# Shaping a nanobody against a RelE/ParE family toxin

A glycine, the one amino acid without a side chain, sits on an exposed helix of our target, among leucines and charged residues. The target is a type II toxin-antitoxin system RelE/ParE family toxin from unclassified Candidatus Omnitrophota, and the binder is a 122-residue nanobody. Every structure and binding verdict here comes from computation, and none has been checked by experiment.

Target sequence: MARHLVSTEKFRRAYRRLSASNQQLVEKALEQLGGYLKTGLAPVGLGITKLAPGVFEVRAGLDVRIVYVEEGPRCFLALLGDHDEVRRFLKRQ

Starting nanobody: QVQLQESGGGSVQPGGSLTLSCAASGYTSDIWNWGWFRQAPGKENEGVAAIIVIIEKATYADSVKGRFTISRDNAKDTVYLRMNSLKPEDTAIYYCASTSGYRRSSEDFDYWGQGTQVTVSS

Backbone model:
Amino acid sequence: MARHLVSTEKFRRAYRRLSASNQQLVEKALEQLGGYLKTGLAPVGLGITKLAPGVFEVRAGLDVRIVYVEEGPRCFLALLGDHDEVRRFLKRQ
Amino acid sequence: QVQLQESGGGSVQPGGSLTLSCAASGYTSDIWNWGWFRQAPGKENEGVAAIIVIIEKATYADSVKGRFTISRDNAKDTVYLRMNSLKPEDTAIYYCASTSGYRRSSEDFDYWGQGTQVTVSS
């Protein structure tokens, strides 16, 4: 079953605060991730790490990470942040 | 499997304003880049404005920047083009278009509406 990304206001606010170069890295990562979720085929270079049941991370850049949460076919963009922000997100489980 | 339907075209005087609407139906979760193109008589089709839906990033052609605003209503699967300070050179058939999957190039749009006429004349 095809999965799809669902945006959040928190994710969009974090995106708007990024530099232009990091915004481009996130855009590329979202394109690759969206394609993977739709087809099940990950392009070369797209690294997806399982952080917890139903919780995954994609590295968009050196210190730029995307966390998404799967709920059926919906994959919610839960966090856009650095390593420390991802660690804090996970502690709230 | 996306259908697009434009509305809101018409005739206005120079300096006037007009808002176009584009309603999407079908598998709308497949829409990533959504925007407006136009074709004036004797000219090639050109991109006017687009929004990358997942991050709500708008881009504009230089000729309309500052005058036109694209926006989207999540609840209604509808995108709008607010056109202010209209000029005779804005006269064209305006087409709504969208991609399947993330695409930044205006030449890779997969779904198209039938177009709506905008006429700016004194």
């Amino acid at each position: 079953m095809a999965r799809h990304l669902v945006s959040t206001e928190k994710f969009r606010r974090a995106y708007r605060r990024l530099s232009a170069s990091n915004q481009q890295l996130v855009e590329k990562a979202l394109e690759q991730l969206g394609g993977y979720l739709k087809t099940g085929l990950a392009p070369v270079g797209l690294g997806i790490t399982k952080l917890a049941p139903g919780v995954f991370e994609v590295r968009a850049g050196l210190d730029v990470r995307i966390v998404y949460v799967e709920e059926g076919p919906r994959c919610f963009l839960a966090l856009l942040g650095d390593h420390d922000e991802v660690r804090r997100f996970l502690k709230r489980q | 499997q996306v259908q697009l339907q434009e509305s809101g075209g018409g005739s206005v005087q120079p300096g006037g304003s007009l808002t176009l609407s584009c309603a999407a139906s079908g598998y709308t979760s497949d829409i990533w880049n959504w925007g407006w193109f136009r074709q004036a008589p004797g000219k090639e089709n050109e991109g006017v404005a687009a929004i990358i839906v997942i991050i709500e990033k708008a881009t504009y052609a230089d000729s309309v920047k500052g005058r036109f605003t694209i926006s989207r209503d999540n609840a209604k699967d509808t995108v709008y083009l607010r056109m202010n300070s209209l000029k005779p050179e804005d006269t064209a058939i305006y087409y709504c278009a969208s991609t399947s999957g993330y695409r930044r190039s205006s030449e890779d749009f997969d779904y198209w509406g039938q177009g709506t006429q905008v006429t700016v004349s004194s």

Numbering runs sequentially along each chain, without an antibody numbering scheme. The glycine is the toxin's Gly34, in a helical stretch with Glu27, Leu30, Glu31 and Lys38. The site also includes helical Phe11, Arg12 and Tyr15, strand residues His4 and Leu5, and Ser7 in a loop.

All mutations are in the nanobody. Each variant is built on and compared with the incumbent, the best design so far.

## 1. What does W32I do in CDR1?

Result: W32I is predicted to destabilize the complex severely. The nanobody's Trp32 lies against the toxin's Leu30 and Glu31, and with isoleucine there the model cannot place the binder reliably. A short, branched chain may be a poor substitute for a broad ring. The starting design remains the incumbent.

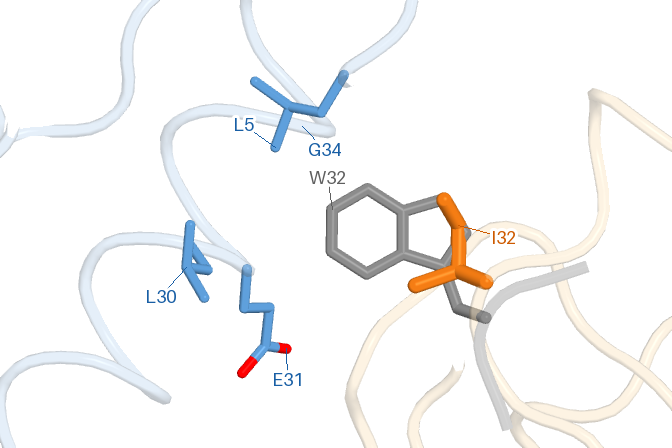
W32I near the toxin's Leu30 and Glu31, with the old side chain in gray, the new one in orange and target residues in blue. Throughout, dashed lines are the polar contacts of just the one model drawn; the text follows the consensus of the predictions, so the two can differ.

## 2. How does S29Y fare in CDR1?

Result: Predicted affinity rises, and S29Y joins the incumbent. Both serine and tyrosine touch the toxin's His4. The larger side chain might cover the histidine better, but with the partner unchanged, the contacts alone do not explain the gain.

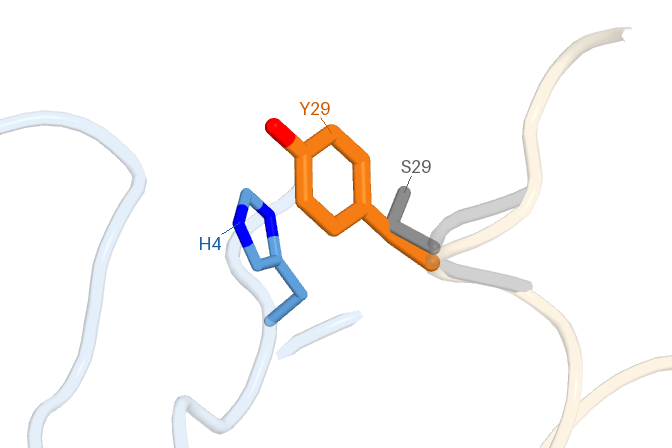
S29Y beside the toxin's His4.

## 3. What happens with D30S, I55Y and Y102D together?

Result: This variant is a far poorer predicted binder and is dropped. In the incumbent, Asp30 forms a salt bridge with the toxin's Lys38, Ile55 meets its Tyr15 and Glu27, and Tyr102 covers its Gly34 and Gly35. The variant has no dependable binding geometry. Lost charge pairing, added bulk or a new acid near an acidic helix could each be responsible.

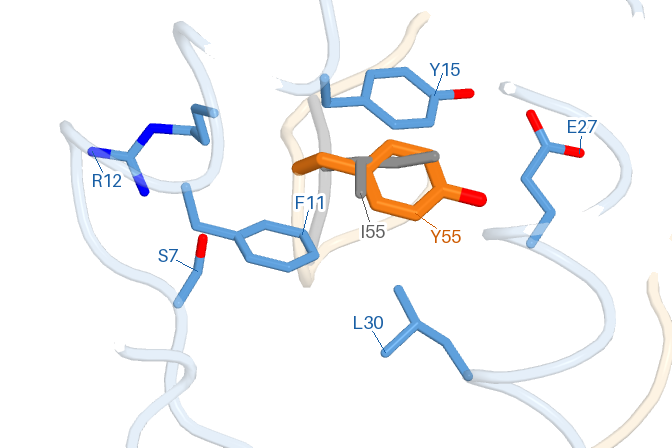
I55Y with the toxin's Phe11, Tyr15, Glu27 and Leu30.

## 4. What does I55L do in CDR2?

Result: I55L is expected to enhance affinity and is carried forward. Isoleucine touches the toxin's Tyr15 and Glu27, whereas leucine reaches Phe11, Tyr15 and Leu30. The two side chains are isomers, but leucine branches farther from the backbone, which seems to let it trade a charged neighbor for hydrophobic ones.

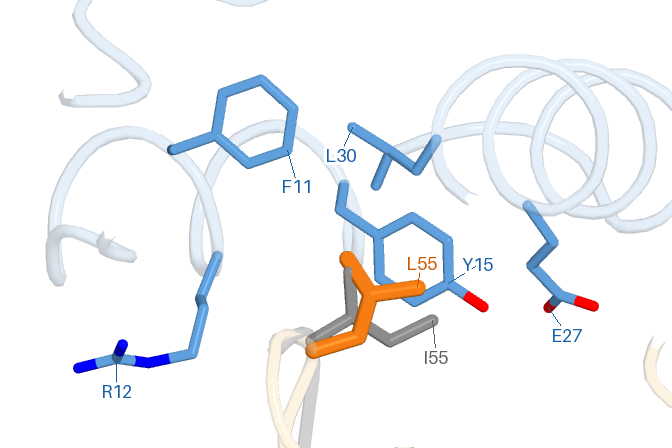
I55L among the toxin's Phe11, Tyr15, Glu27 and Leu30.

## 5. How does G101Y change things in CDR3?

Result: Predicted affinity rises sharply, making this the new incumbent. The nanobody's Gly101 only grazes the toxin's Leu30, Glu31, Gly34 and Gly35. Tyrosine settles against Leu5, Leu30, Glu31 and Gly34, while the binder's Trp32 gains contact with the toxin's Glu27. A helical glycine leaves room for a flat ring to approach, so tyrosine probably fills a hollow bordered by the leucines.

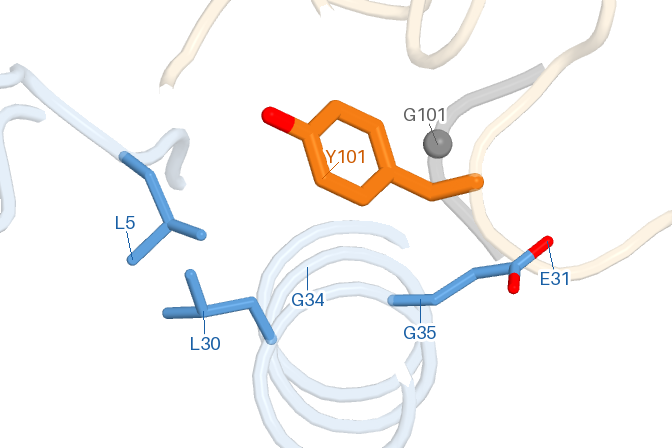
G101Y with the toxin's Leu5, Leu30, Glu31 and Gly34.

## 6. What comes of I54V in CDR2?

Result: Predicted affinity holds about level, and the incumbent stays. Valine gives up isoleucine's contacts with the toxin's Leu5, Val6 and Leu77, but still touches Ser7 and keeps the backbone hydrogen bond to it. Those extra hydrophobic contacts apparently contribute little.

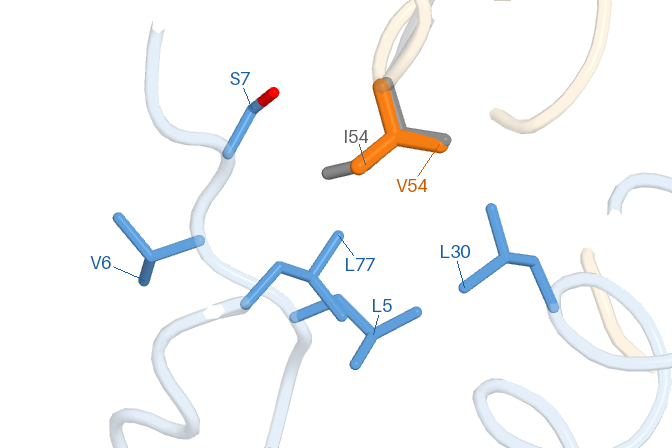
I54V near the toxin's Leu5, Val6, Ser7 and Leu77.

## 7. What is the effect of Y101D?

Result: Y101D is expected to reduce affinity greatly and is discarded. Aspartate makes no lasting contact where tyrosine meets the toxin's Leu5, Leu30, Glu31 and Gly34. The binder's Tyr102 picks up Gly34, but its Trp32 and Ile52 lose the toxin's Glu27, and its Asp30 fits less closely against Lys38. A short acid is a likely mismatch for a hydrophobic patch beside a glutamate.

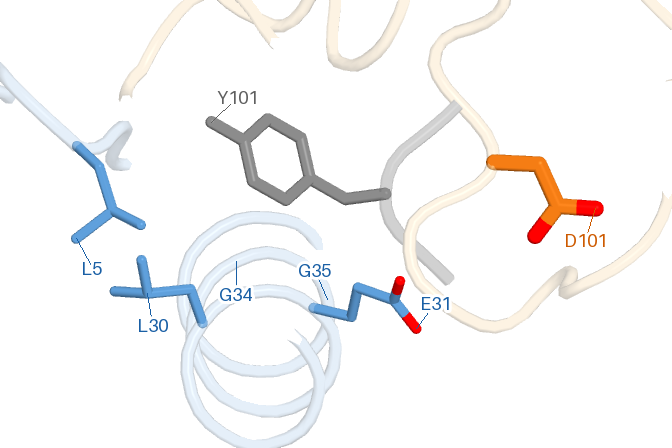
Y101D facing the toxin's Leu5, Leu30, Glu31 and Gly34.

## 8. How do Y27R, L55I and Y101W fare as a set?

Result: The set is predicted to destabilize the complex substantially, so the incumbent stands. In CDR1, Arg27 loses tyrosine's faint contact with the toxin's N-terminus. Ile55 returns to the toxin's Tyr15 and Glu27, undoing an earlier gain, and Trp101 retains only Gly34. The binder's Asp30, Trp32 and Ile52 also lose packing. Tryptophan may be too large for the hollow, though its share of the loss cannot be separated out.

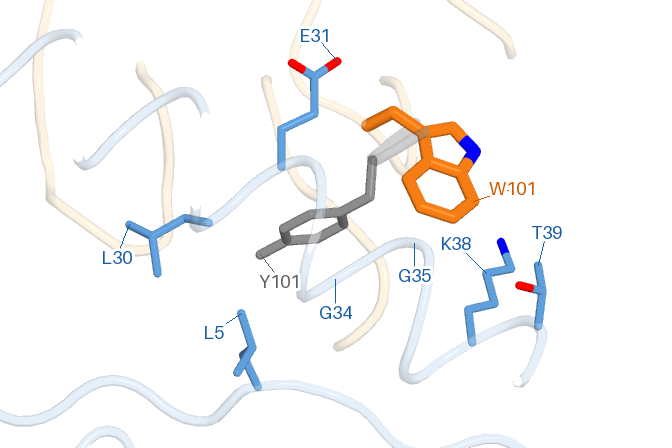
Y101W with the toxin's Leu5, Leu30, Glu31 and Gly34.

## 9. What do Y27F, S100Y and Y101T do together?

Result: Predicted affinity falls steeply, and none of these is kept. The binder's Phe27 makes no stable contact, and position 100 exchanges a glancing touch on the toxin's Glu31 for one on Lys38. Thr101 merely brushes the helix and misses the toxin's Leu5 and Leu30. Losing the ring at 101 is a plausible cause, and the new ring next door does not appear to replace it.

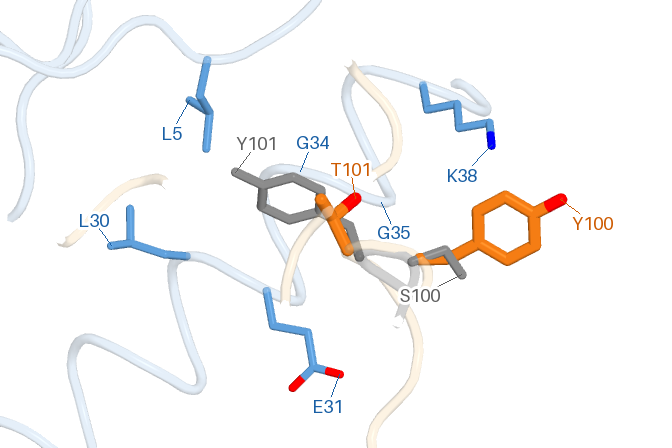
Y101T and S100Y near the toxin's Leu30, Glu31, Gly34 and Lys38.

## 10. What does Y102F do in CDR3?

Result: The variant is about as good a predicted binder as the incumbent, which stays. Tyr102 now rests on the toxin's Thr39, while phenylalanine lies against Gly35 and Pro43. The hydroxyl seems dispensable, and the ring appears to have several acceptable resting places.

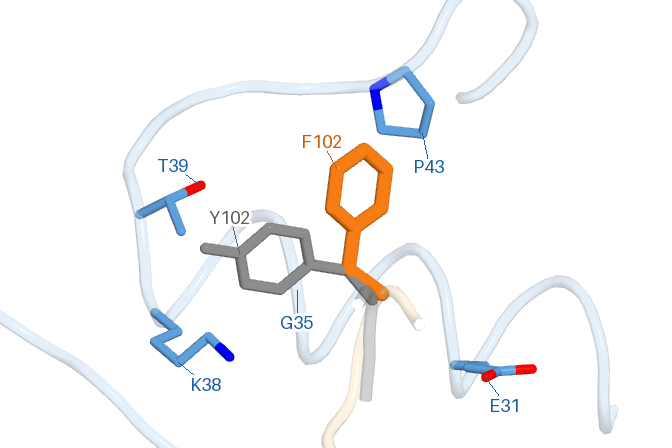
Y102F near the toxin's Gly35, Thr39 and Pro43.

## 11. How does Y29T fare in CDR1?

Result: Y29T is expected to leave affinity essentially unchanged and is not adopted. Threonine still touches the toxin's His4, and the binder's Tyr27 gains contact with the toxin's Lys38. Whatever advantage tyrosine has over serine here, it does not seem to require an aromatic ring.

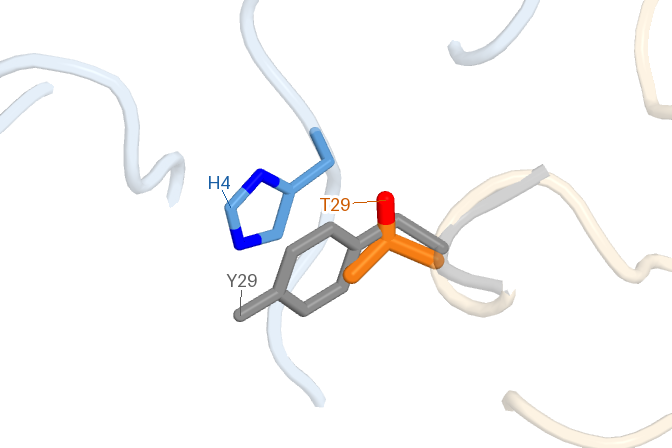
Y29T beside the toxin's His4.

## 12. What does Y27F do on its own?

Result: Predicted affinity hardly moves, so the incumbent keeps Tyr27. That tyrosine only skims the toxin's Ala2, Arg3 and His4, and phenylalanine has no persistent partner. This suggests that the loss in variant 9 comes from the CDR3 mutations.

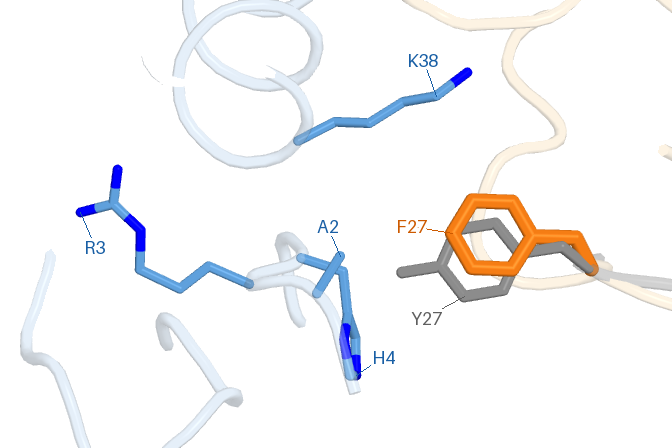
Y27F near the toxin's Ala2, Arg3 and His4.

## 13. What comes of Y101N?

Result: Y101N makes a much poorer predicted binder and is set aside. Asparagine touches the toxin's Gly34 but loses Leu5, Leu30 and Glu31. Because this neutral residue also fares badly, charge is unlikely to be the whole problem with aspartate. Both probably lack the reach and nonpolar surface of tyrosine.

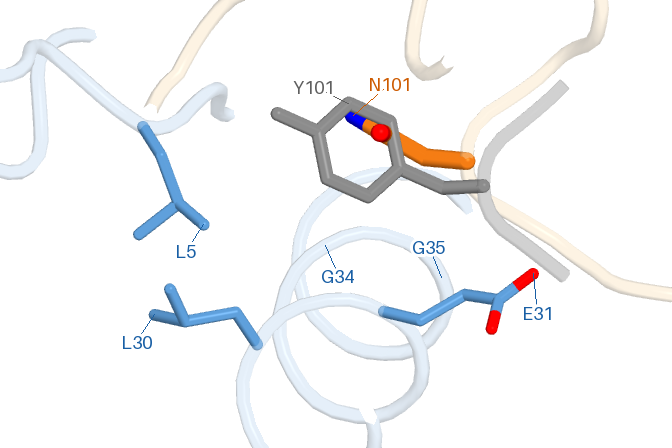
Y101N with the toxin's Leu5, Leu30, Glu31 and Gly34.

## 14. What is the effect of I54Y?

Result: I54Y is predicted to destabilize the complex markedly and is not retained. Tyrosine keeps the toxin's Leu5 and the backbone bond to Ser7, but loses Val6 and Leu77. Valine loses those harmlessly, so the trouble more likely comes from bulk shifting the interface.

Consistent with that, the binder's Tyr101 slips off the toxin's Leu30 and gains Gly35, and its Lys57 loses a hydrogen bond to Tyr15. New contacts from the binder's Leu55 and Ser100, to the toxin's Glu27 and Lys38 respectively, do not compensate.

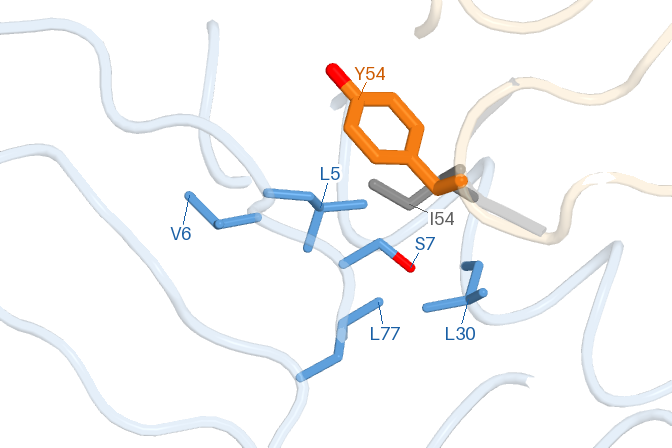
I54Y near the toxin's Leu5, Val6, Ser7 and Leu77.

## 15. How does Y29L fare in CDR1?

Result: Predicted stability is much the same, and the incumbent holds. Leucine maintains the contact with the toxin's His4, another sign of a tolerant position. The binder's Arg104 gains a salt bridge to the toxin's Glu31 without a net benefit.

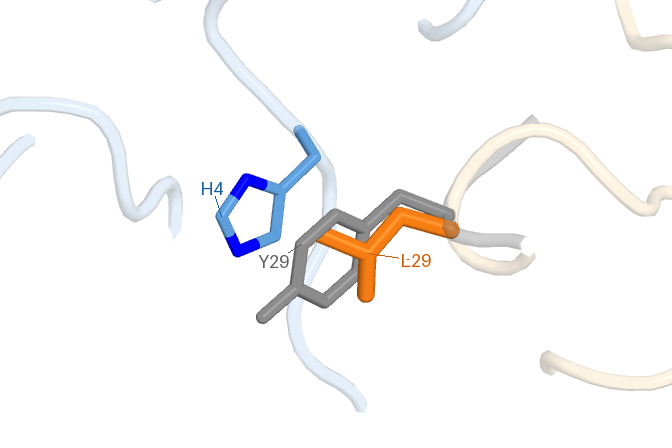
Y29L beside the toxin's His4.

## 16. What does D30Q do in CDR1?

Result: Predicted affinity falls, so Asp30 stays. Glutamine still lies against the toxin's Lys38, but offers a hydrogen bond in place of aspartate's salt bridge. With the partner unchanged, the missing negative charge is the likeliest explanation.

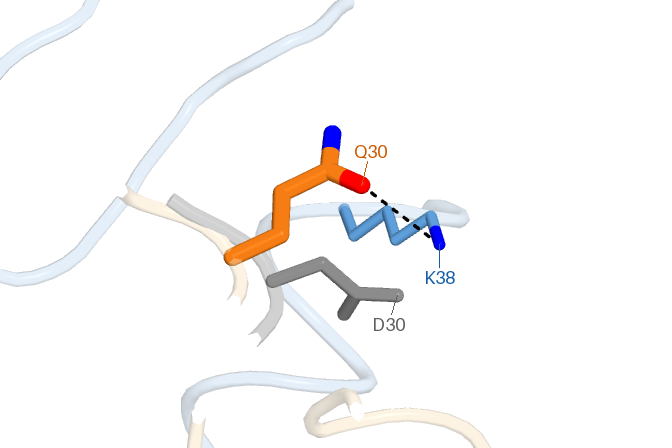
D30Q facing the toxin's Lys38.

## 17. What happens with Y27T?

Result: Y27T is expected neither to enhance nor to reduce affinity appreciably, and is left behind. Threonine loses the light contact with the toxin's Ala2, Arg3 and His4, while the binder's Tyr29 picks up the toxin's Met1. The hydrogen bond from the binder's Lys57 to the toxin's Tyr15 disappears too, suggesting that it is not essential.

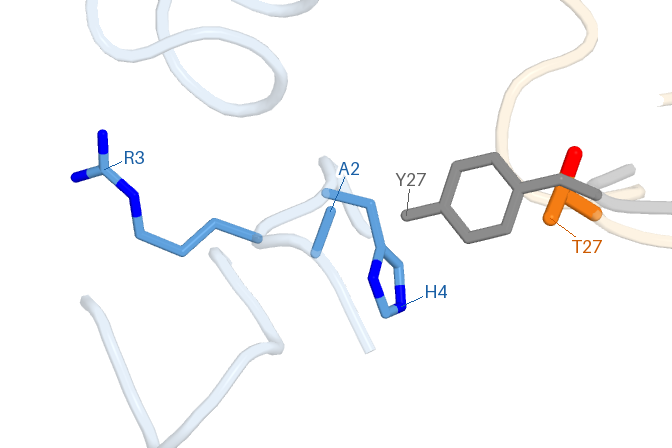
Y27T near the toxin's Ala2, Arg3 and His4.

## 18. How do W32F, I54V and T99R fare together?

Result: The trio is predicted to stabilize the complex and becomes the incumbent. In CDR3, Thr99 has no regular partner, whereas Arg99 forms a salt bridge with the toxin's Glu31. Phe32 keeps a ring against that glutamate but gives up the toxin's Glu27 and Leu30, and Val54 keeps its backbone bond to Ser7.

Since I54V alone is neutral, the gain probably involves the other mutations. The salt bridge is an appealing explanation, but neither T99R nor W32F is tested alone.

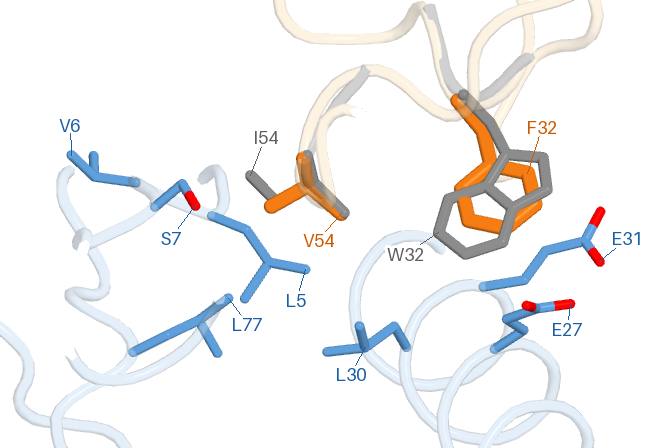
I54V and W32F with the toxin's Ser7, Glu27, Leu30 and Glu31.

## 19. What do F32L, V54F and L55F do together?

Result: These mutations are expected to reduce affinity drastically and are rejected. The incumbent's Phe32 touches the toxin's Glu31, its Val54 bonds to Ser7, and its Leu55 nestles against Phe11, Tyr15 and Leu30. The variant's placement is too uncertain to assign new contacts. Removing the ring at 32 and enlarging 54 both echo earlier losses, but no single mutation can be blamed.

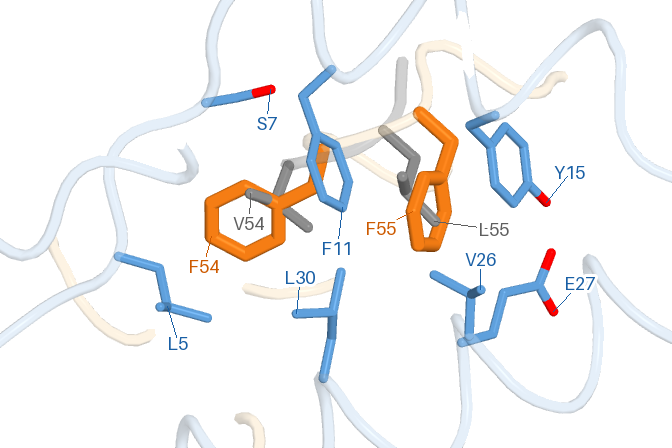
L55F and V54F near the toxin's Ser7, Phe11, Tyr15 and Leu30.

## What does this toxin want from a binder?

The best design is variant 18, carrying S29Y, W32F, I54V, I55L, T99R and G101Y. It is a far better predicted binder than the starting nanobody, and its interface is modelled with confidence.

Final nanobody: QVQLQESGGGSVQPGGSLTLSCAASGYTYDIFNWGWFRQAPGKENEGVAAIIVVLEKATYADSVKGRFTISRDNAKDTVYLRMNSLKPEDTAIYYCASRSYYRRSSEDFDYWGQGTQVTVSS

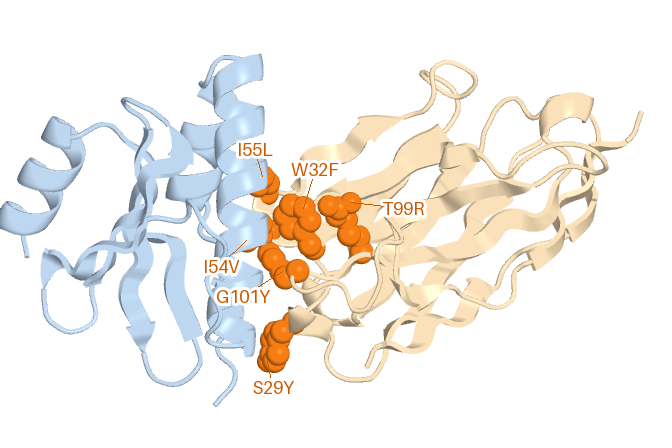
The final complex, with the toxin in pale blue, the nanobody in pale orange and side chains that differ from the start as orange spheres.

Above all, the predictions favor tyrosine at binder position 101, lying over the toxin's Gly34 and reaching Leu5 and Leu30. They also favor leucine at 55 for the toxin's Phe11, Tyr15 and Leu30, an aromatic ring at 32, and a compact valine or isoleucine at 54, whose backbone bonds to the toxin's Ser7.

Around this core, the favored design pairs opposite charges. Its Asp30 meets the toxin's Lys38, the only pairing probed by a single mutation. Its Glu56 meets the toxin's Arg12, its Lys57 meets Glu27, and its Arg99 and Arg103 meet Glu31. There is more freedom at binder positions 27 and 102, and at 29, where threonine and leucine do about as well as tyrosine.

The predictions argue against short polar residues at 101, a bulky ring at 54, isoleucine at 32 and neutralizing Asp30. Rings at 55 and tryptophan at 101 also warrant caution, though they appear only alongside other mutations.